Q: The target is BolA-like protein, with the sequence MSRIERIQEKLSVLKPHFQEIIDESYKHASHYDGIHSHIKIRIAAETLQGKSLIVSHRTINNLLADEFNSGLHALSIEVI

The starting nanobody is EVQLVESGGGLVQAGGSLRLSCVASGITVEDSLLAWYRQPPGNERDWVATIFDDFTVYADSVKGRFTVSRDNAKNTLYLQMNSLEPEDTATYYCWDVWDNIWGQGTLVTVSS

In silico complex, binder last:
Amino acid sequence: MSRIERIQEKLSVLKPHFQEIIDESYKHASHYDGIHSHIKIRIAAETLQGKSLIVSHRTINNLLADEFNSGLHALSIEVI
Amino acid sequence: EVQLVESGGGLVQAGGSLRLSCVASGITVEDSLLAWYRQPPGNERDWVATIFDDFTVYADSVKGRFTVSRDNAKNTLYLQMNSLEPEDTATYYCWDVWDNIWGQGTLVTVSS
């Protein structure tokens, strides 16, 4: 399973009605960081509605904890 | 006030099973985003699993061996651990992610 597919599966816990997972690793071509090392997530979900940005980021970082241990170097989160 | 109290840890031989409990107060487990983490001796806490509603996701290292469930009437979260390995030795914590509240932990020791 690819990193993108693993992230999609883990974010499904939040029951998103919109999610977009964007590989931004190409923006760092001067270093080798591995496949899908820099990811942007755009997400909308009722589970995140009304939550502070801190709470929303904590939620998503928790779901992706294993990815940070296996080559995810940077994560950008946009909650819609 | 939110409180989480873990129990069910102990000494078990490799290949064995244990069920951990996390009894909650101040929240309803049915409506909460809850996680299990573990901290091996001398190491940082590692994510184990997260549950919300009828969705559960697992760390790759435990997938297929560990199962999270709830008993809403008892306001309790469970972690069923099967096929235990020495590498599963850790203090296990439940975490209320939205409120950022941790339980005190329960120690699981898996002997070879």
């Amino acid at each position: 399973m690819s990193r993108i597919e693993r992230i999609q599966e883990k974010l499904s816990v939040l029951k998103p009605h919109f999610q977009e997972i964007i590989d931004e690793s190409y923006k760092h071509a001067s270093h080798y960081d591995g496949i899908h090392s820099h990811i942007k997530i755009r997400i909308a979900a009722e589970t995140l509605q009304g939550k502070s940005l801190i709470v929303s980021h904590r939620t998503i970082n928790n779901l992706l904890a294993d990815e940070f241990n296996s080559g995810l170097h940077a994560l950008s989160i946009e909650v819609i | 006030e939110v409180q989480l109290v873990e129990s069910g840890g102990g000494l078990v031989q490799a290949g064995g099973s244990l069920r951990l409990s996390c009894v909650a107060s101040g929240i309803t487990v049915e409506d909460s985003l809850l996680a299990w983490y573990r901290q091996p001796p001398g190491n940082e806490r590692d994510w184990v699993a997260t549950i919300f509603d009828d969705f559960t996701v697992y760390a790759d290292s435990v997938k297929g061996r560990f199962t999270v469930s709830r008993d809403n009437a008892k306001n309790t979260l469970y972690l069923q651990m099967n096929s235990l390995e020495p590498e599963d030795t850790a203090t296990y914590y439940c975490w209320d992610v939205w409120d950022n509240i941790w339980g005190q932990g329960t120690l699981v020791t898996v002997s070879s």

A: All structures and binding outcomes here come from computation, and none is measured.

Q: Numbering sequentially along each chain, the first mutant is p.Trp98Tyr, in the binder's CDR3. Trp98 rests against target Lys51 and Val55, hydrogen-bonds to Thr59 and makes a backbone hydrogen bond with Arg58. How does tyrosine fare?

A: Predicted affinity is lower, so the starting design remains the parent, the best so far. Tyr98 gains a hydrogen bond to the target's Thr47 backbone but loses the one to Thr59, and binder Phe55 leaves target Ser12. The larger indole ring may fill this site better.

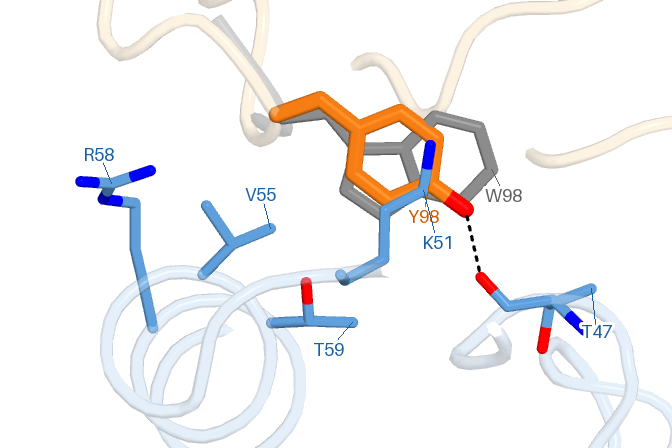
p.Trp98Tyr with target Thr47, Lys51, Val55, Arg58 and Thr59, showing the old side chain in gray, the new in orange and the target's residues in blue. The close-ups each come from a single predicted structure, whose polar contacts are dashed; a bond that most other predictions lack is treated as absent in the text.

Q: What about p.Phe55Gln with p.Tyr58Phe, in CDR2? Phe55 lies against target Ser12, Val13 and Lys15, while Tyr58 only grazes Lys10.

A: The calculation favors this mutant, which becomes the parent. Gln55 hydrogen-bonds to target Ser12 and keeps Val13, while Phe58 remains peripheral. Binder Asp54 gains a salt bridge to target Lys15. These polar contacts may help, but neither edit can be credited alone.

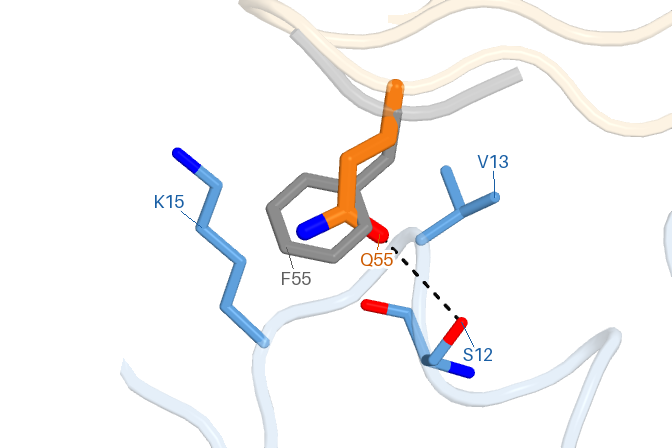
p.Phe55Gln with target Ser12, Val13 and Lys15.

Q: Binder Thr50, in CDR2, hydrogen-bonds to target Asn62 and touches Leu63. What does p.Thr50Ser do?

A: Predicted affinity is about the same, and the parent stays. Serine loses target Leu63 but keeps the hydrogen bond, suggesting that the methyl group matters little in this parent.

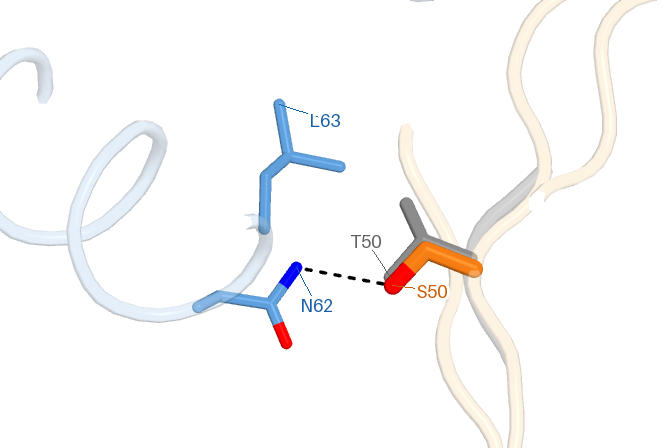
p.Thr50Ser with target Asn62 and Leu63.

Q: And p.Val57Thr with p.Asn100Asp? Val57, in CDR2, contacts target Lys10 and Val13, and Asn100, in CDR3, meets Arg58.

A: The calculation rates them about level with the parent, so neither is kept. Thr57 holds only target Val13, while Asp100 adds a salt bridge to Arg58. A loss and a gain may cancel, or both may be minor.

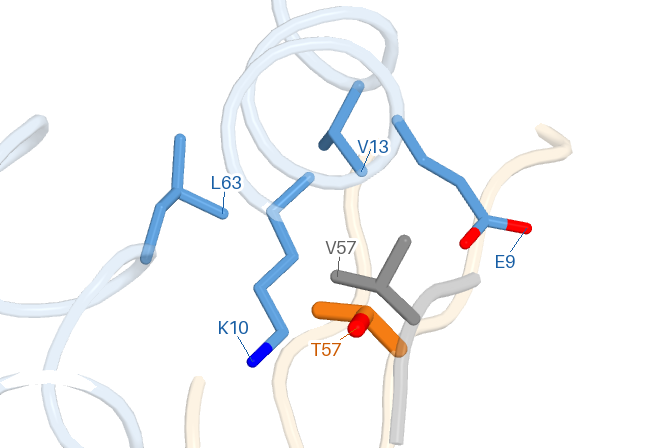
p.Val57Thr with target Glu9, Lys10, Val13 and Leu63.

Q: Suppose that same neighbor of target Arg58 becomes bulky, with p.Asn100Trp.

A: That is expected to be a weaker binder. Trp100 reaches target Val55 as well as Arg58, but contacts shift elsewhere. Binder Thr50 loses its bond to target Asn62, and binder Trp47 trades target Ala65 and Asp66 for Leu63. The ring may be hard to accommodate in this parent.

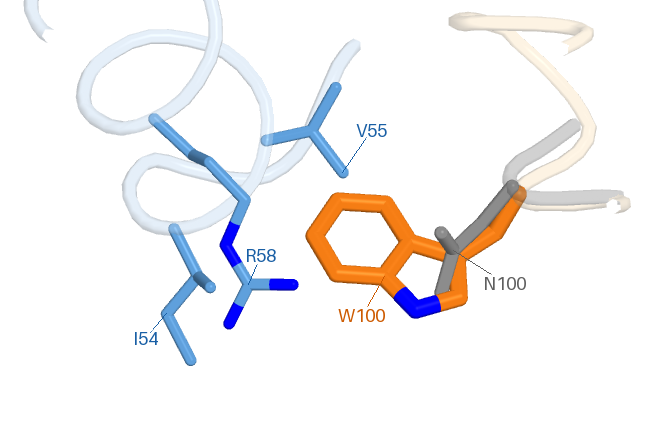
p.Asn100Trp with target Ile54, Val55 and Arg58, the old binder overlaid on the new pose.

Q: How about p.Gln55Val with p.Ala59His, both in CDR2? Gln55 bonds to target Ser12 and touches Val13, and Ala59 scarcely reaches Asp66.

A: Expected binding hardly moves, so the parent stands. Val55 keeps target Val13 without the Ser12 bond, and His59 hydrogen-bonds to Asp66. Binder Thr50 again loses its bond to target Asn62. The exchanges may balance out.

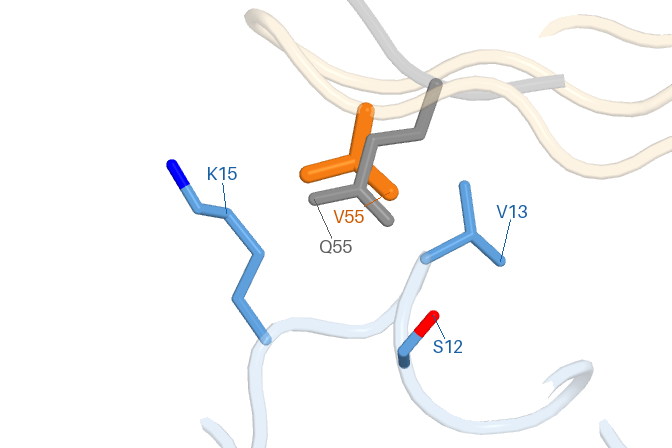
p.Gln55Val with target Ser12, Val13 and Lys15.

Q: Binder Trp95, in CDR3, leans on target Arg58 and Asn62. What happens with p.Trp95Asn?

A: Predicted affinity is higher, and this becomes the parent. Asn95 makes no lasting target contact. Binder Leu33, Tyr37 and Trp47 gain packing against target Leu14, Asn62 and Leu63 respectively, while binder Thr50 loses its hydrogen bond. Removing bulk may let the surfaces settle together, although similar shifts accompanied the disfavored p.Asn100Trp, so they cannot be the whole explanation.

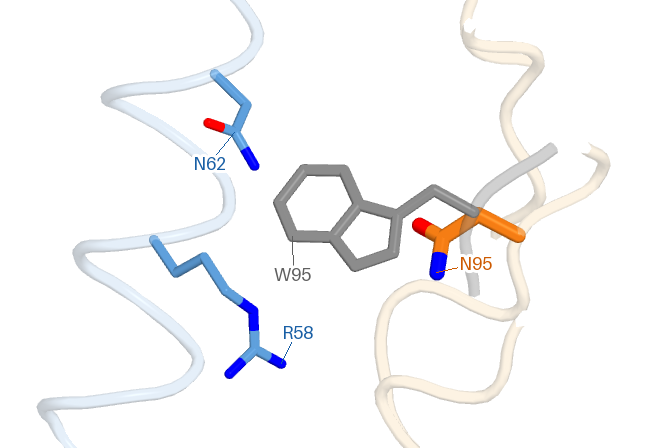
p.Trp95Asn with target Arg58 and Asn62.

Q: Next come p.Gln55Gly and p.Val57Asp. Both old residues now touch target Val13, and Val57 also touches Lys10.

A: The calculation strongly disfavors the pair. The pose shifts, Gly55 has no steady partner, and Asp57 lies against target Lys15. Binder Tyr37 loses target Asn62. Stripping a side chain and adding a charge beside nonpolar target Val13 probably undermines that patch.

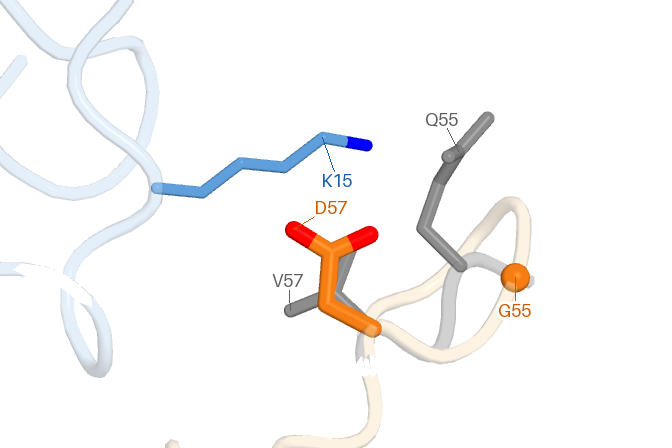
p.Val57Asp and p.Gln55Gly with target Lys15, the old binder overlaid on the new pose.

Q: What of p.Thr50Tyr with p.Phe52Arg, in CDR2? Thr50 now sits against target Val13 and Leu63, and Phe52 against Lys15 and Thr47.

A: A much weaker binder is expected. Tyr50 contacts target Thr59, Asn62 and Leu63, with a hydrogen bond to Asn62. Arg52 touches target Val13 but brings positive charge close to Lys15. Repulsion, crowding or both could be responsible.

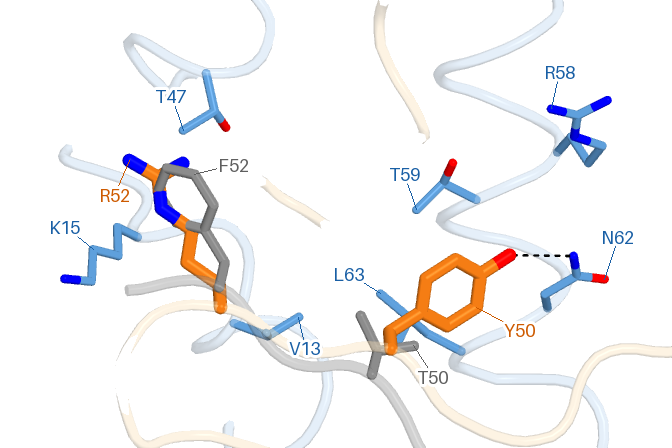
p.Thr50Tyr and p.Phe52Arg with target Val13, Lys15, Thr47, Arg58, Thr59, Asn62 and Leu63.

Q: Take p.Ile51Val with p.Asn100Thr. Ile51, in CDR2, only brushes target Val13, and Asn100 rests on Arg58.

A: Predicted affinity is essentially unchanged, and neither edit is kept. Val51 stays marginal, Thr100 just skims target Val55 and Arg58, and binder Val97 loses its backbone bond to target Arg58. Those lost contacts seem to contribute little.

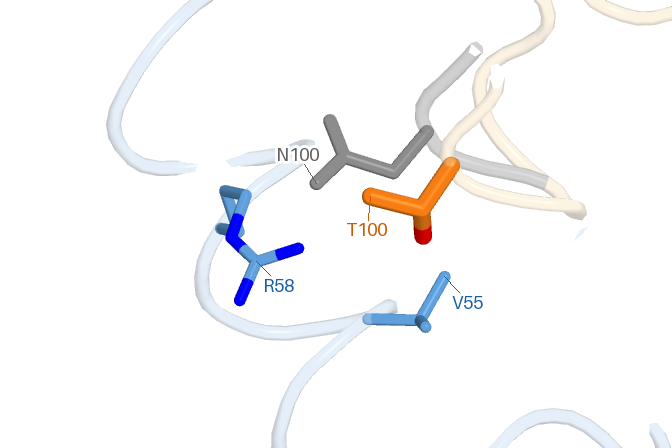
p.Asn100Thr with target Val55 and Arg58.

Q: p.Thr50Val swaps a hydroxyl for a methyl where the binder meets target Val13 and Leu63. What follows?

A: Predicted affinity is far lower. Val50 keeps both contacts, and only binder Asp60's packing against target Asp66 disappears, so the contacts hardly explain the drop. Since serine was tolerated in an earlier parent, a small hydroxyl-bearing side chain may matter here.

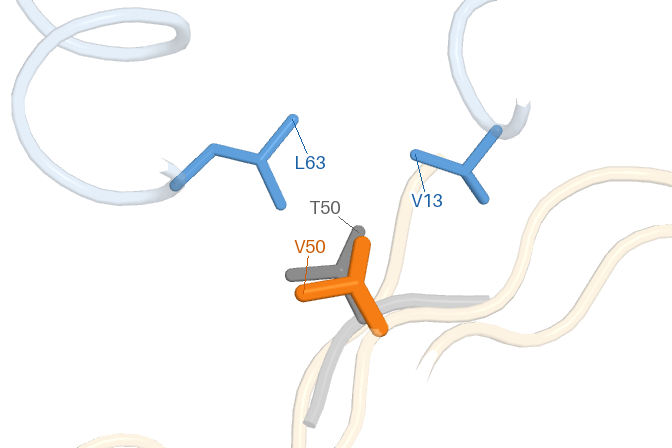
p.Thr50Val with target Val13 and Leu63.

Q: And p.Trp98Ile with p.Asn100Leu? In this parent, Trp98 touches target Thr47 and Lys51 and hydrogen-bonds to the Thr47 backbone. Asn100 still meets target Arg58.

A: This mutant is disfavored by the calculation. Ile98 contacts target Lys51 and Val55, and Leu100 keeps Arg58. Isoleucine has neither a broad ring nor a side-chain hydrogen-bond donor, a plausible cost, though the edits are not separated.

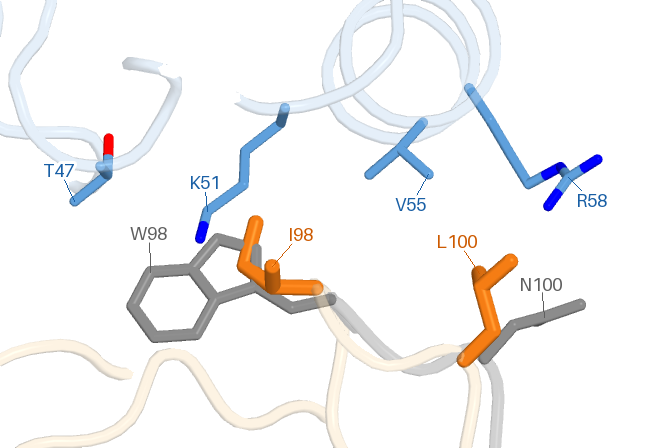
p.Trp98Ile and p.Asn100Leu with target Thr47, Lys51, Val55 and Arg58.

Q: What if p.Thr50Trp accompanies p.Trp98Leu? That replaces the residue on target Val13 and Leu63, and the one on Thr47 and Lys51.

A: Weaker binding is predicted. Trp50 spreads across target Val13, Thr59, Asn62 and Leu63, while binder Tyr37 loses its hold on target Asn62. Leu98 touches target Lys51 and Thr59 but loses Thr47. The new ring may displace useful neighbors, and leucine may be a poor substitute for the old one.

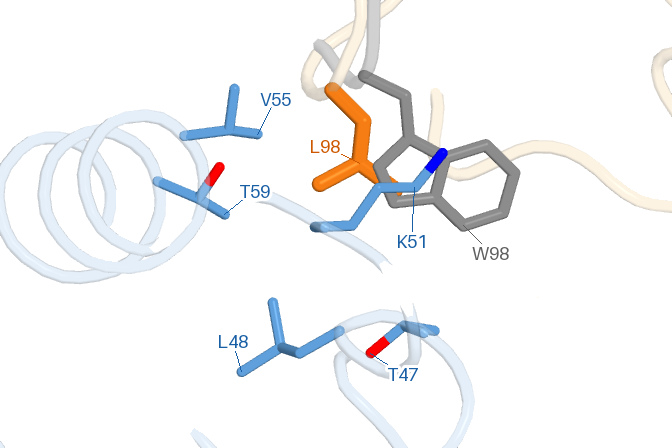
p.Trp98Leu with target Thr47, Leu48, Lys51, Val55 and Thr59.

Q: Consider p.Phe52Asp with p.Asp54Trp, in CDR2. Phe52 contacts target Lys15 and Thr47, and Asp54 forms a salt bridge with Lys15.

A: The calculation disfavors this heavily, and the binder adopts a different pose. Asp52 pairs with target Lys15, while Trp54 finds no stable contact. Relocating the salt bridge apparently cannot make up for disturbing the original arrangement of ring and acid.

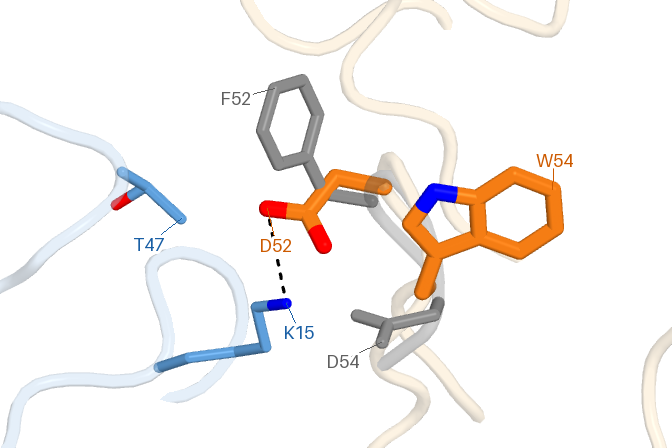
p.Phe52Asp and p.Asp54Trp with target Lys15 and Thr47, the old binder overlaid on the new pose.

Q: How does p.Val57Glu with p.Asn100Asp compare? Val57 sits on target Lys10 and Val13, and Asn100 on Arg58.

A: It is expected to be a far weaker binder. No reliable pose emerges, so new contacts cannot be described. Asp100 was tolerated in an earlier mutant, and the other mutant with an acid at binder position 57 also fared badly, so suspicion falls on charge beside target Val13.

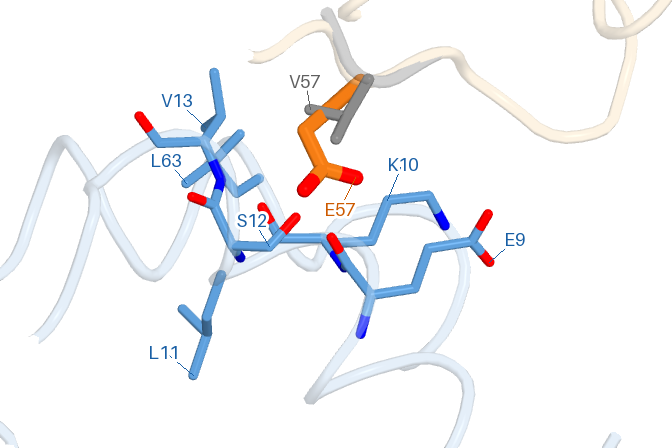
p.Val57Glu with target Glu9, Lys10, Leu11, Ser12, Val13 and Leu63, the mutant overlaid on the parent's pose.

Q: Binder Asp53, in CDR2, touches target Lys15 and forms a salt bridge with it. What does p.Asp53Gly do?

A: The calculation sees little difference, and the parent is retained. Gly53 has no persistent target contact, but binder Asp54 still pairs with target Lys15, which may make a second acid redundant.

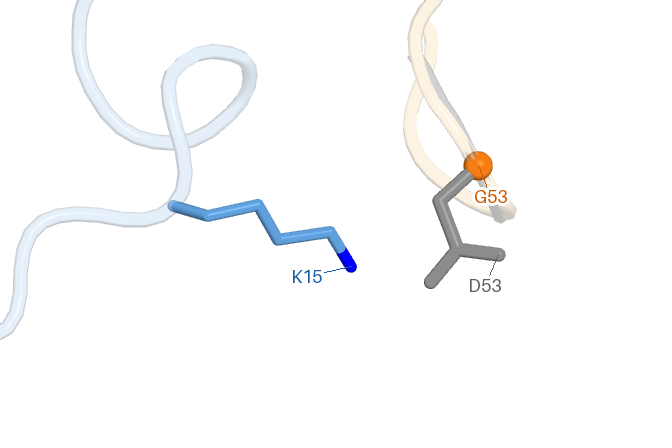
p.Asp53Gly with target Lys15.

Q: What about p.Thr50Ala with p.Trp98Glu? Thr50 contacts target Val13 and Leu63, while Trp98 contacts Lys51 and bonds to the Thr47 backbone.

A: Predicted affinity is much lower. Ala50 keeps only target Val13. Glu98 gains a salt bridge to target Lys51, touches Thr59 and makes a backbone bond with Arg58, but loses Thr47. The new charge pair seems unable to offset losing both the hydroxyl and the indole.

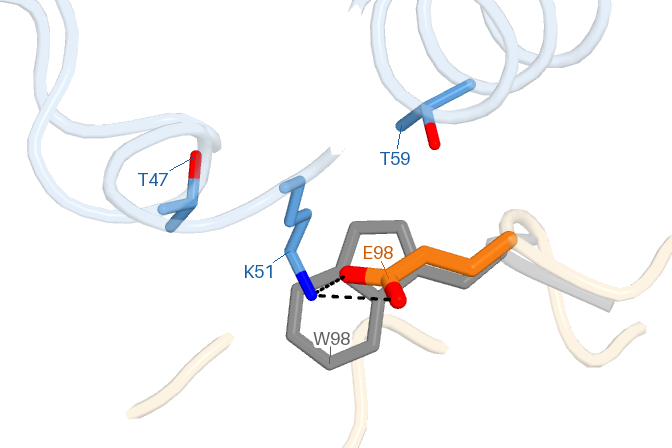
p.Trp98Glu with target Thr47, Lys51 and Thr59, the old binder overlaid on the new pose.

Q: Binder Ile51 hardly reaches target Val13. How does p.Ile51Leu fare?

A: The calculation disfavors it. Leu51 is just as remote, so the contacts offer no explanation. Valine was tolerated, hinting that a beta-branched residue supports the binder's own structure here.

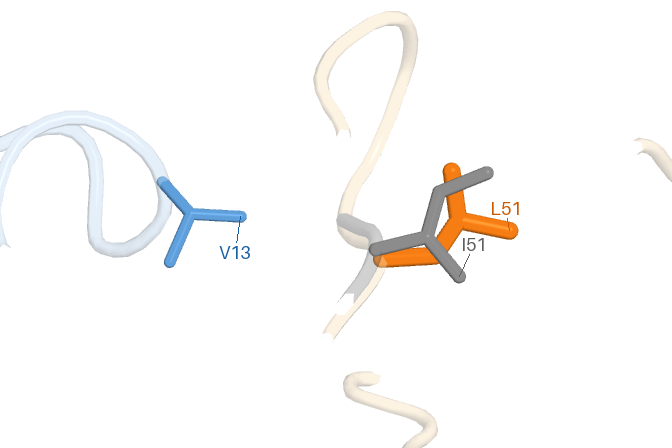
p.Ile51Leu with target Val13.

Q: And p.Gln55Val with p.Asn100Trp? Gln55 lies against target Val13, and Asn100 against Arg58.

A: This is expected to be a stronger binder, and both edits are kept. Val55 contacts target Val13 and Lys15, and Trp100 rests on Arg58, whose flat guanidinium group can suit an aromatic ring. Trp100 was disfavored while binder Trp95 also occupied that area, so Asn95 may have made room. The gain cannot be assigned to either new edit alone.

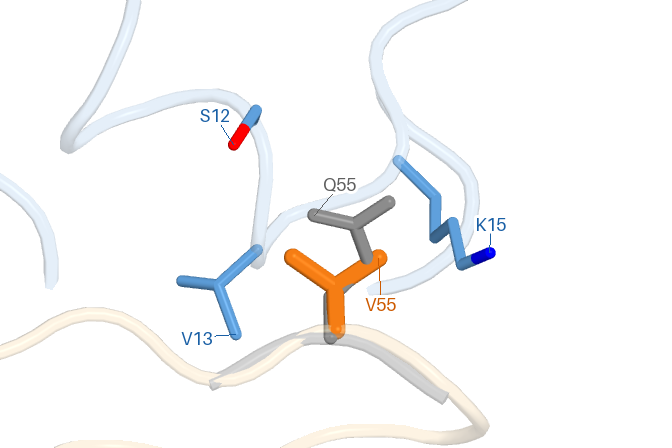
p.Gln55Val with target Ser12, Val13 and Lys15.

Q: Which design is best overall?

A: That last mutant, which carries p.Phe55Val, p.Tyr58Phe, p.Trp95Asn and p.Asn100Trp relative to the start. Its predicted affinity is far higher than the starting design's, and its interface is modelled with confidence.

Its sequence is EVQLVESGGGLVQAGGSLRLSCVASGITVEDSLLAWYRQPPGNERDWVATIFDDVTVFADSVKGRFTVSRDNAKNTLYLQMNSLEPEDTATYYCNDVWDWIWGQGTLVTVSS

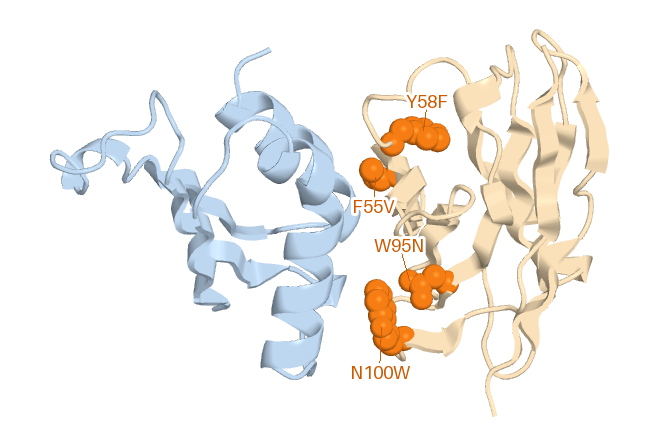
The whole final complex, with the target pale blue, the binder pale orange and side chains that differ from the start as orange spheres.

Q: What does this target want from a binder?

A: The predictions favor compact, uncharged side chains around target Val13 and Leu63: binder Val55, Val57 and a small hydroxyl-bearing residue at 50, with beta-branching at 51. At target Lys15, they favor binder Phe52 with an acid nearby, though Asp53 is dispensable while Asp54 remains.

Binder Trp98, against target Thr47 and Lys51, is favored over every replacement tried. Near target Arg58, the preferred combination is the smaller Asn95 with Trp100. The framework contributes too, with binder Tyr37 bonding to target Asn62, Trp47 touching target Lys10 and Leu63, and Asp60 and Lys63 pairing with target Lys10 and Glu9.

The predictions argue against valine at binder position 50 and leucine at 51. From paired edits, they also suggest avoiding large rings at 50, charge at 52, acids at 57, and trading the ring at 98 for a salt bridge.